# Mutating a nanobody against an Acinetobacter NF045616 family protein

The target is an NF045616 family extracytoplasmic (lipo)protein from Acinetobacter.

Target sequence: MKIYFLTILSSFFVLSIGCAQPINHELKIGIKNSDHLCLFTENSKTYLDETNSFLVFISEIQVQGGYIHIYSREYKNRKFPINEKDCIPIPLSAIKFNTPYSINLETNKNFTTDICVNNTENKIKVEYLVAGKLNCS

Starting nanobody, numbered sequentially along the chain: QVKLEESGGGLVQAGRSLRLSCAASEHLDSFKRVGWFRQAPGKERESVAVIYIRSGYLSYADSVKGRFTISRDNAKKTLYLQMNSLKPEDTAVYYCAALSYGSSRFDSWGQGTQVTVSS

The two are predicted to dock like this:
């Protein structure tokens, strides 16, 4: 009887956690001056809180599906990068080519996309990774 | 309902140190951000130090960088603010606050603890 009751509580607890997952918004990524990523949202809502700040962070995607954080920069009182002309520039020196990254712009919500960057014949190309893909093509 | 309770405030001489604590009713990893805010008399409330929980990034107001350190003890559900080299301009009510997932603003606040720095 006691074990059965604990099992029921565990099931409800797991279901409750699963229902509270936040929605990720798409982050757009361009190339600026052949040496920077250009991060912008194309979303008219800023989702900023009263600190008027947001964080850009980049994580290297591991073959086993984990993440290693490799870059972080906070922006305070900066124009939110809705349009490409207002994008957040991230130097390509912050990442390695042919390596999968999760690129994140965090406000009260998450704007994210997973990418690889390739430099073939002096042309920088961004590959967008589909959900669950852990490596570059 | 999330509850936050600050402690450790008081009167302290300039140049000395003080450590604030904030006991939370929930695990700190359940929040998107946790931090300390302060409000001096006649001024708007301002951010002092914030932890971005997912990334581990530590954010500080420019006026406290190098003097204040935010930290946490997840086992104790406690957030800390170590305040070194205190100045009279640090005098304020200090609030612990948390940003829930899905919220557009910090939605959990403590009652505040007074810090007074004398010359």
């Amino acid at each position: 009887m006691k074990i059965y009751f604990l099992t029921i509580l565990s099931s409800f607890f797991v279901l409750s956690i699963g229902c509270a997952q936040p929605i990720n918004h798409e982050l757009k990524i361009g190339i600026k001056n052949s040496d920077h990523l250009c991060l912008f949202t194309e979303n008219s809502k800023t989702y900023l809180d009263e600190t008027n700040s947001f964080l850009v962070f980049i994580s290297e995607i591991q073959v086993q599906g984990g993440y290693i954080h490799i870059y972080s920069r906070e922006y305070k009182n900066r124009k939110f990068p809705i349009n490409e002309k207002d994008c957040i520039p991230i130097p390509l020196s912050a990442i390695k080519f042919n390596t999968p990254y999760s690129i994140n712009l965090e406000t009260n919500k998450n704007f994210t996309t997973d990418i690889c960057v390739n430099n073939t014949e002096n042309k920088i190309k961004v590959e967008y990774l589909v959900a669950g893909k852990l490596n570059c093509s | 309902q999330v509850k936050l309770e600050e402690s450790g405030g008081g009167l302290v001489q300039a140049g000395r140190s003080l450590r604030l604590s904030c006991a939370a009713s929930e695990h700190l990893d359940s929040f998107k951000r946790v931090g300390w805010f302060r409000q001096a008399p006649g001024k708007e409330r301002e951010s002092v130090a914030v932890i971005y929980i997912r990334s581990g990034y530590l954010s500080y107001a420019d006026s406290v960088k190098g003097r204040f350190t935010i930290s946490r003890d997840n086992a104790k559900k406690t957030l800390y603010l170590q305040m070194n080299s205190l100045k009279p301009e640090d005098t304020a009510v200090y609030y612990c606050a948390a940003l829930s997932y899905g919220s557009s603003r910090f939605d959990s606040w403590g009652q505040g603890t007074q810090v007074t720095v004398s010359s």

Every structure and outcome here is computed, so effects on binding are a prediction model's plausible guesses and have not been measured.

## CDR2 and the target's Leu55

The first design puts leucine in place of the binder's Tyr57, in CDR2, and it is inferior to the starting nanobody by the score. The tyrosine rests against the target's Leu55, Ser72 and Glu74, a partly greasy, partly polar patch that plausibly suits a broad ring with a hydroxyl tip. With leucine, the complex cannot be modelled reliably, so its contacts are unknown. Tyr57 stays.

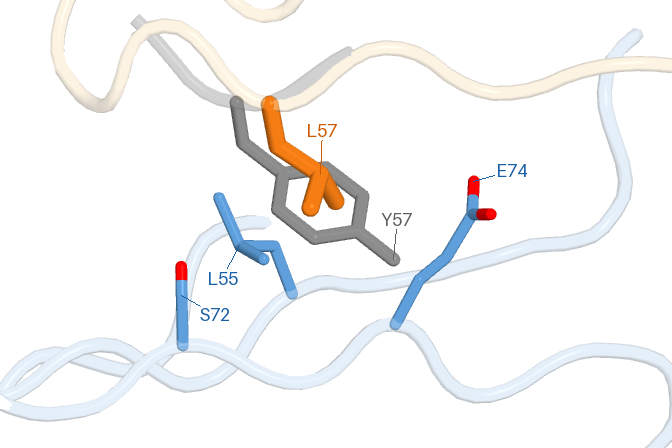
Leucine in place of Tyr57 near the target's Leu55, Ser72 and Glu74, with the old side chain gray, the new one orange and target residues blue. Only one of the repeated predictions is pictured each time, with dashes for its possible hydrogen bonds; a bond that most other predictions lack is treated as absent in the text.

## Around the target's Asp49 and Glu50

Threonine in place of Ser104, in CDR3, gives a design that is superior by the score. The serine only grazes the target's Leu48, Asp49 and Asn108, whereas threonine, with its extra methyl group, leans against Tyr47. The binder's Arg33 also gains a salt bridge to the target's Glu106, while its Phe37 and Phe106 meet the target's Glu50 and Thr51, respectively. The benefit may come from this wider settling. This design becomes the current lead.

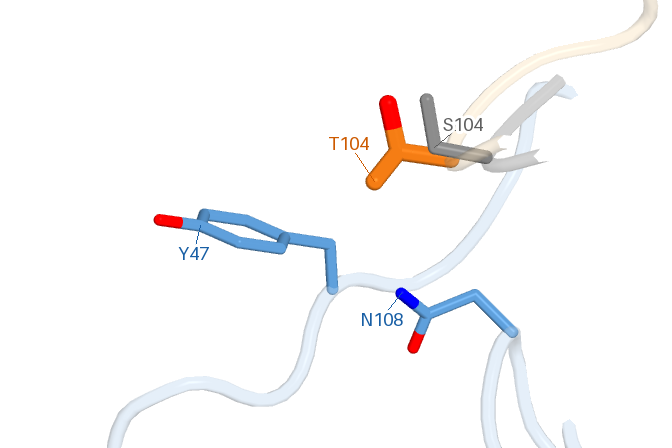
Threonine in place of Ser104, with the target's Tyr47 and Asn108.

Next comes lysine in place of Arg33, in CDR1, which the score rates superior to the current lead. Arginine forms salt bridges with the target's Asp49 and Glu106 and hydrogen bonds with Thr51 and the backbone of Thr107. Lysine keeps only the links to Asp49 and Thr51, while the binder's Arg54 comes to rest against the target's Glu106. The positive charge still suits this acidic area, but the contacts do not explain the gain. Lys33 is carried forward.

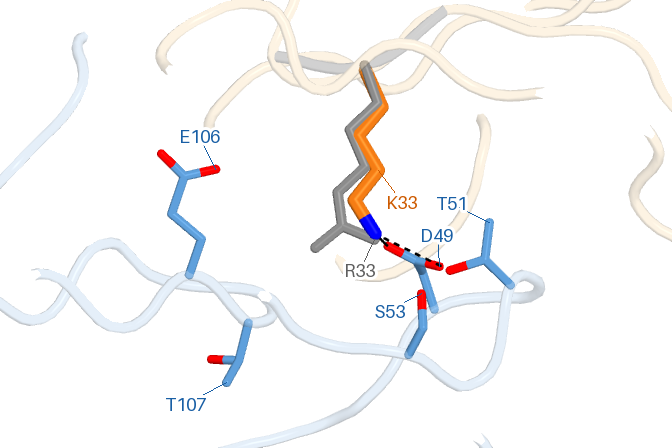
Lysine in place of Arg33, with the target's Asp49, Thr51, Glu106 and Thr107.

With lysine in place of Arg105, in CDR3, the design is about level with the current lead. Both side chains are long and positive, and both lie against the target's Glu50, so the mutation seems to alter little. Arg105 is retained.

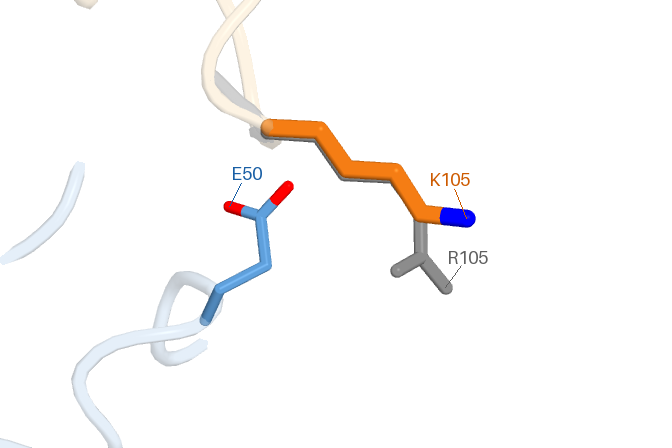
Lysine in place of Arg105, beside the target's Glu50.

Arginine in place of Leu99, also in CDR3, leaves the score essentially unchanged. Leucine simply touches the target's Asp49. Arginine makes salt bridges to Asp49 and Glu106 and hydrogen bonds to the backbone of Thr107 and Asn108, while the binder's Arg54 loses touch with the target's Glu106. The charges match, but the cost of stripping water from charged groups may cancel the benefit. The current lead keeps Leu99.

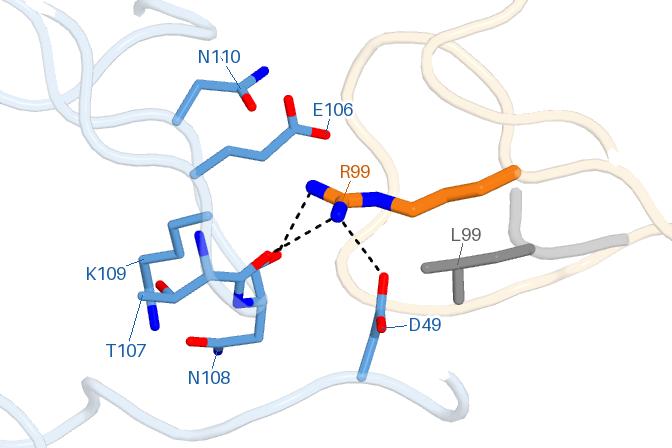
Arginine in place of Leu99, with the target's Asp49, Glu106, Thr107 and Asn108.

Proline in place of Leu99 is far inferior by the score. It gives up leucine's contact with Asp49 and finds no lasting partner. CDR1 suffers too: the binder's Lys32 loses its salt bridge to the target's Glu106 and its hydrogen bond to Asn110, and Lys33 loses its bond to Thr51. Since leucine and arginine both serve here, proline's short reach and constrained backbone are the likely problem. It is discarded.

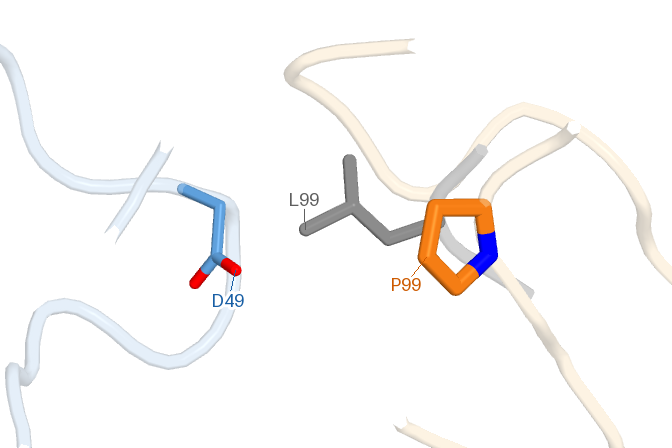
Proline in place of Leu99, near the target's Asp49.

## CDR2 and the target's Glu74

The design with glutamine in place of Tyr52 is far inferior to the current lead. The binder's tyrosine hydrogen bonds to the target's Ser53 and Glu74 and presses against Leu55 and Glu74. Glutamine can form hydrogen bonds too, but it is shorter, more flexible and has no ring, which probably matters here. No trustworthy binding arrangement emerges for it, and Tyr52 remains.

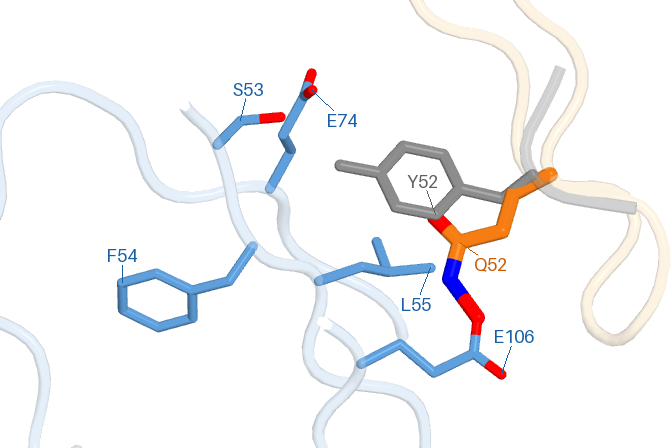
Glutamine in place of Tyr52, with the target's Ser53, Leu55 and Glu74.

Asparagine in place of Ser59 also proves far inferior by the score. Either residue hydrogen bonds to the target's Glu74, but distant contacts shift. The binder's Lys32 trades the target's Glu106 and Asn110 for Asp49 and the backbone of Thr107, Arg54 leaves Glu106, and Thr104 gains a backbone hydrogen bond with the target's Glu50. Perhaps the larger side chain can keep its bond only by nudging the whole nanobody. Ser59 is kept.

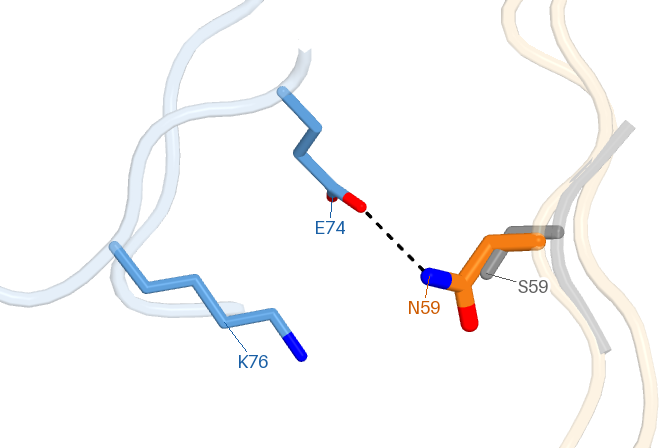
Asparagine in place of Ser59 near the target's Glu74 and Lys76, with the old binder overlaid on the new pose.

## The edges of the interface

Aspartate in place of Gly56, in CDR2, comes out superior by the score. Neither residue makes a consistent contact with the target. The visible change is in CDR3, where the binder's Tyr101 now hydrogen bonds to the backbone of the target's Ile23 and Asn110 and lies against Lys109. Aspartate may restrict a loop that glycine leaves flexible, though the contacts do not show how that would reach CDR3. Asp56 joins the current lead.

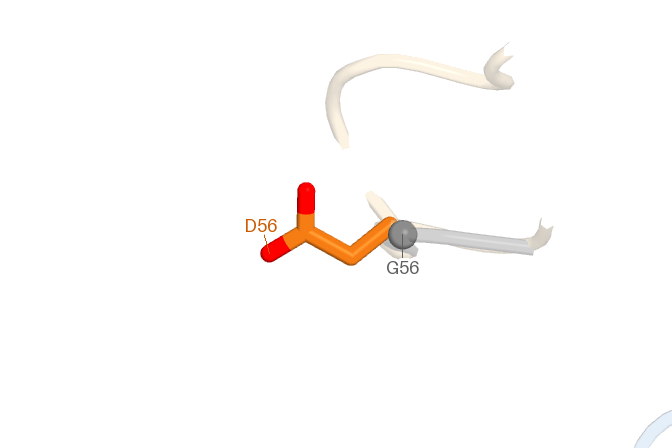
Aspartate in place of Gly56, with no target residue close enough to draw.

Asparagine in place of Asp107, in CDR3, makes the design inferior to the current lead. This binder position has no stable target partner before or after, yet Tyr101 loses its hydrogen bond to the backbone of the target's Asn110. The negative charge might help hold the loop in shape, so the effect is probably indirect. Asp107 stays.

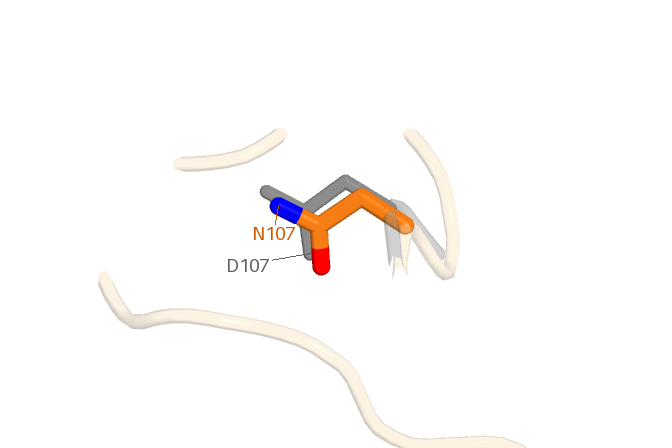
Asparagine in place of Asp107, with no target residue within drawing range.

By the score, tyrosine in place of Ser103 is inferior as well. The backbone of this CDR3 serine hydrogen bonds to the target's Asn108, which tyrosine only brushes. The binder's Lys32, Tyr52 and Leu99 lose contact with the target's Lys109, Phe54 and Asn108, respectively, although Lys32, Lys33 and Arg105 pick up contacts elsewhere. The bulky ring may displace the loop, and the current lead keeps its serine.

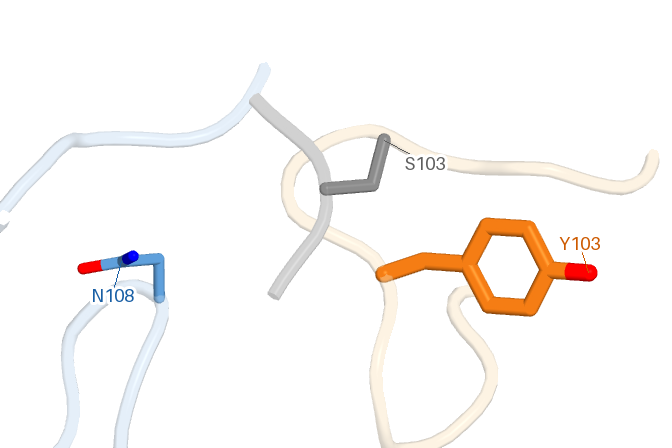
Tyrosine in place of Ser103, beside the target's Asn108.

## The target's Phe57 and Asn108

The next design combines tyrosine in place of Ser55, arginine in place of Leu99 and leucine in place of Tyr101, and it is superior by the score. In CDR2, Ser55 touches only the target's Phe57, while tyrosine spreads across Leu55, Phe57 and Asn104, a largely hydrophobic surface well suited to a ring. Arg99 turns leucine's simple contacts with Asp49 and Asn108 into a salt bridge and backbone hydrogen bonding, which extends to Thr107. Leu101 gives up the tyrosine's hold on the target's Pro22, Ile23, Lys109 and Asn110, and only skims Tyr4 and Pro22.

Elsewhere, the binder's Ser47 and Val50 reach the target's Thr51, Tyr52 exchanges Phe54 for Glu106, and Lys32 leaves Asn108 and Lys109. Arg99 alone was neutral in an earlier lead, which makes Tyr55 a tempting explanation, but no design isolates it. All three mutations are carried forward.

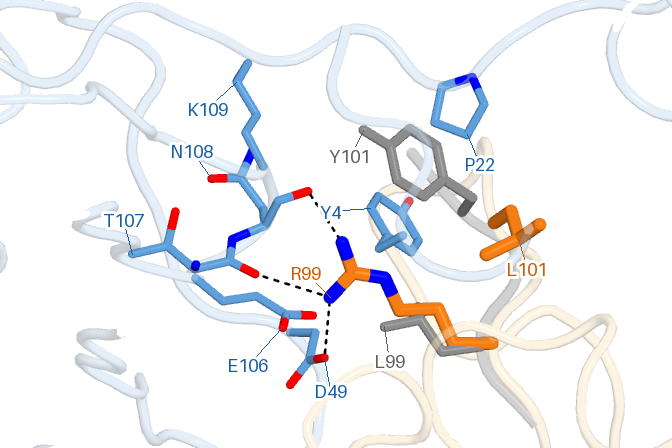
Leucine in place of Tyr101 and arginine in place of Leu99 near the target's Tyr4, Pro22, Asp49, Thr107 and Asn108, with the old binder overlaid on the new pose.

Another combination puts histidine in place of Tyr55, tryptophan in place of Thr104 and tyrosine in place of Arg105; the score finds it far inferior. His55 still meets the target's Leu55 and Phe57, but swaps the contact with Asn104 for a hydrogen bond to Glu106. Trp104 lies against Tyr47 and Asn108, which threonine by now only grazes. Tyr105, like the arginine, hardly reaches Asp49 and Glu50. These contacts do not explain so large a drop, and no single mutation can be blamed. None is kept.

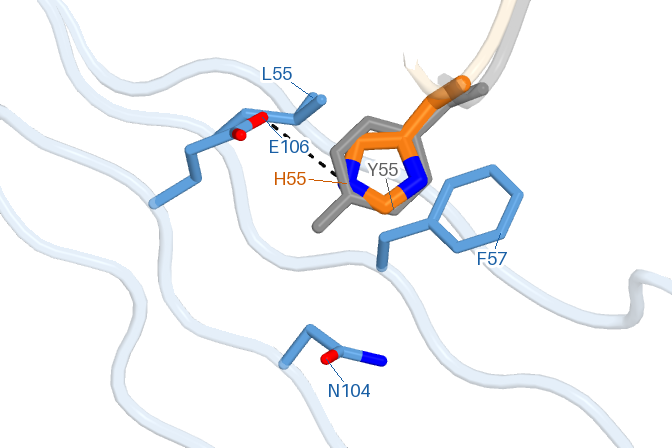
Histidine in place of Tyr55, with the target's Leu55, Phe57, Asn104 and Glu106.

## The target's Leu55, Ser72 and Glu74

Glutamate in place of the binder's Tyr57 yields a design far inferior to the current lead. The ring's contacts with the target's Leu55, Ser72 and Glu74 give way to a hydrogen bond with Ser72. Glutamate leaves Leu55 without this cover and brings a negative charge near Glu74, both probably unfavorable. Tyr57 is retained.

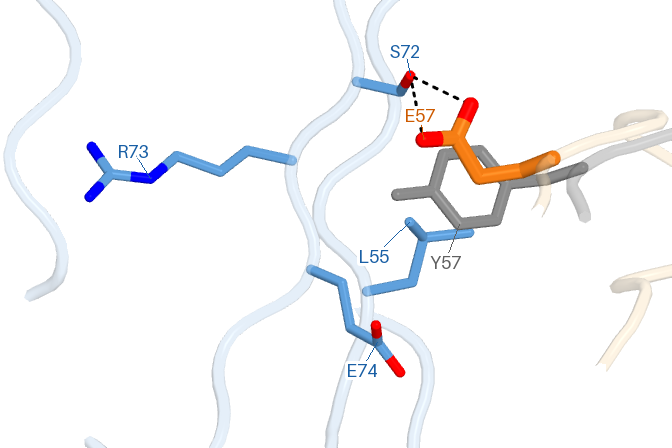
Glutamate in place of Tyr57, with the target's Leu55, Ser72 and Glu74.

Valine in place of Tyr57 is inferior by the score. It nestles against the target's Leu55 and Phe57 but no longer reaches Ser72 or Glu74. Together with leucine and glutamate, it suggests that neither a greasy side chain nor a charged one replaces tyrosine's span across this mixed surface. The current lead is unchanged.

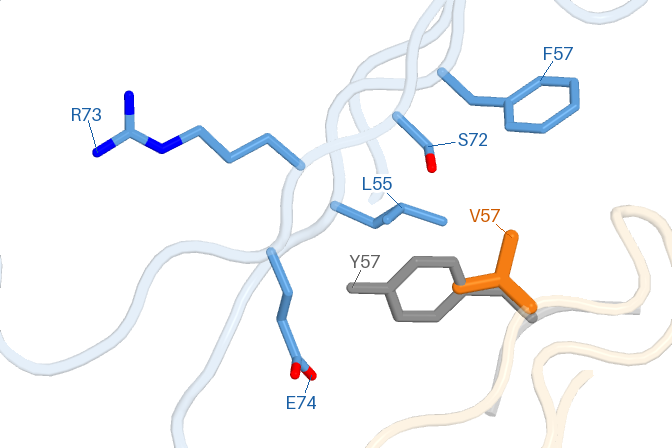
Valine in place of Tyr57, with the target's Leu55, Phe57, Ser72 and Glu74.

## What this target wants from a binder

The best design overall carries Lys33, Tyr55, Asp56, Arg99, Leu101 and Thr104. It is far superior to the starting nanobody by the score, and its interface is predicted with confidence.

Final sequence: QVKLEESGGGLVQAGRSLRLSCAASEHLDSFKKVGWFRQAPGKERESVAVIYIRYDYLSYADSVKGRFTISRDNAKKTLYLQMNSLKPEDTAVYYCAARSLGSTRFDSWGQGTQVTVSS

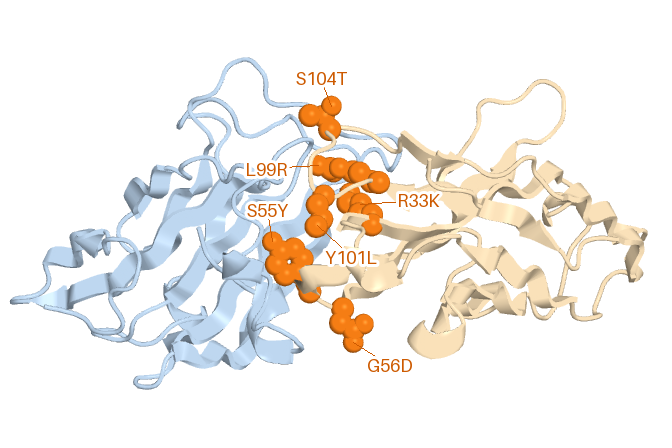
The final complex, with the target pale blue, the binder pale orange and side chains that differ from the start as orange spheres.

The predictions favor tyrosines at binder positions 52 and 57 to cover the target's Leu55 and reach Glu74, with a small serine at 59 also bonding to Glu74. Tyr55 extends the aromatic cover to Phe57, though its own contribution is untested.

Facing the target's acidic Glu106 and Asp49, the favored design places positive side chains: Lys32, Lys33 and Arg99, although leucine does about as well at 99 in an earlier lead. The binder's Phe37 and Phe106 lie against the target's Glu50, and its Tyr60 backbone and Asp62 hold the target's Lys76. At the edges, the predictions prefer serine at 103, threonine at 104 and aspartate at 56 and 107.

They disfavor losing the ring at 52 or 57, especially for an acid at 57, as well as proline at 99 and the bulkier residues tried at 59 and 103. Extra polar contacts alone do not reliably improve predicted binding.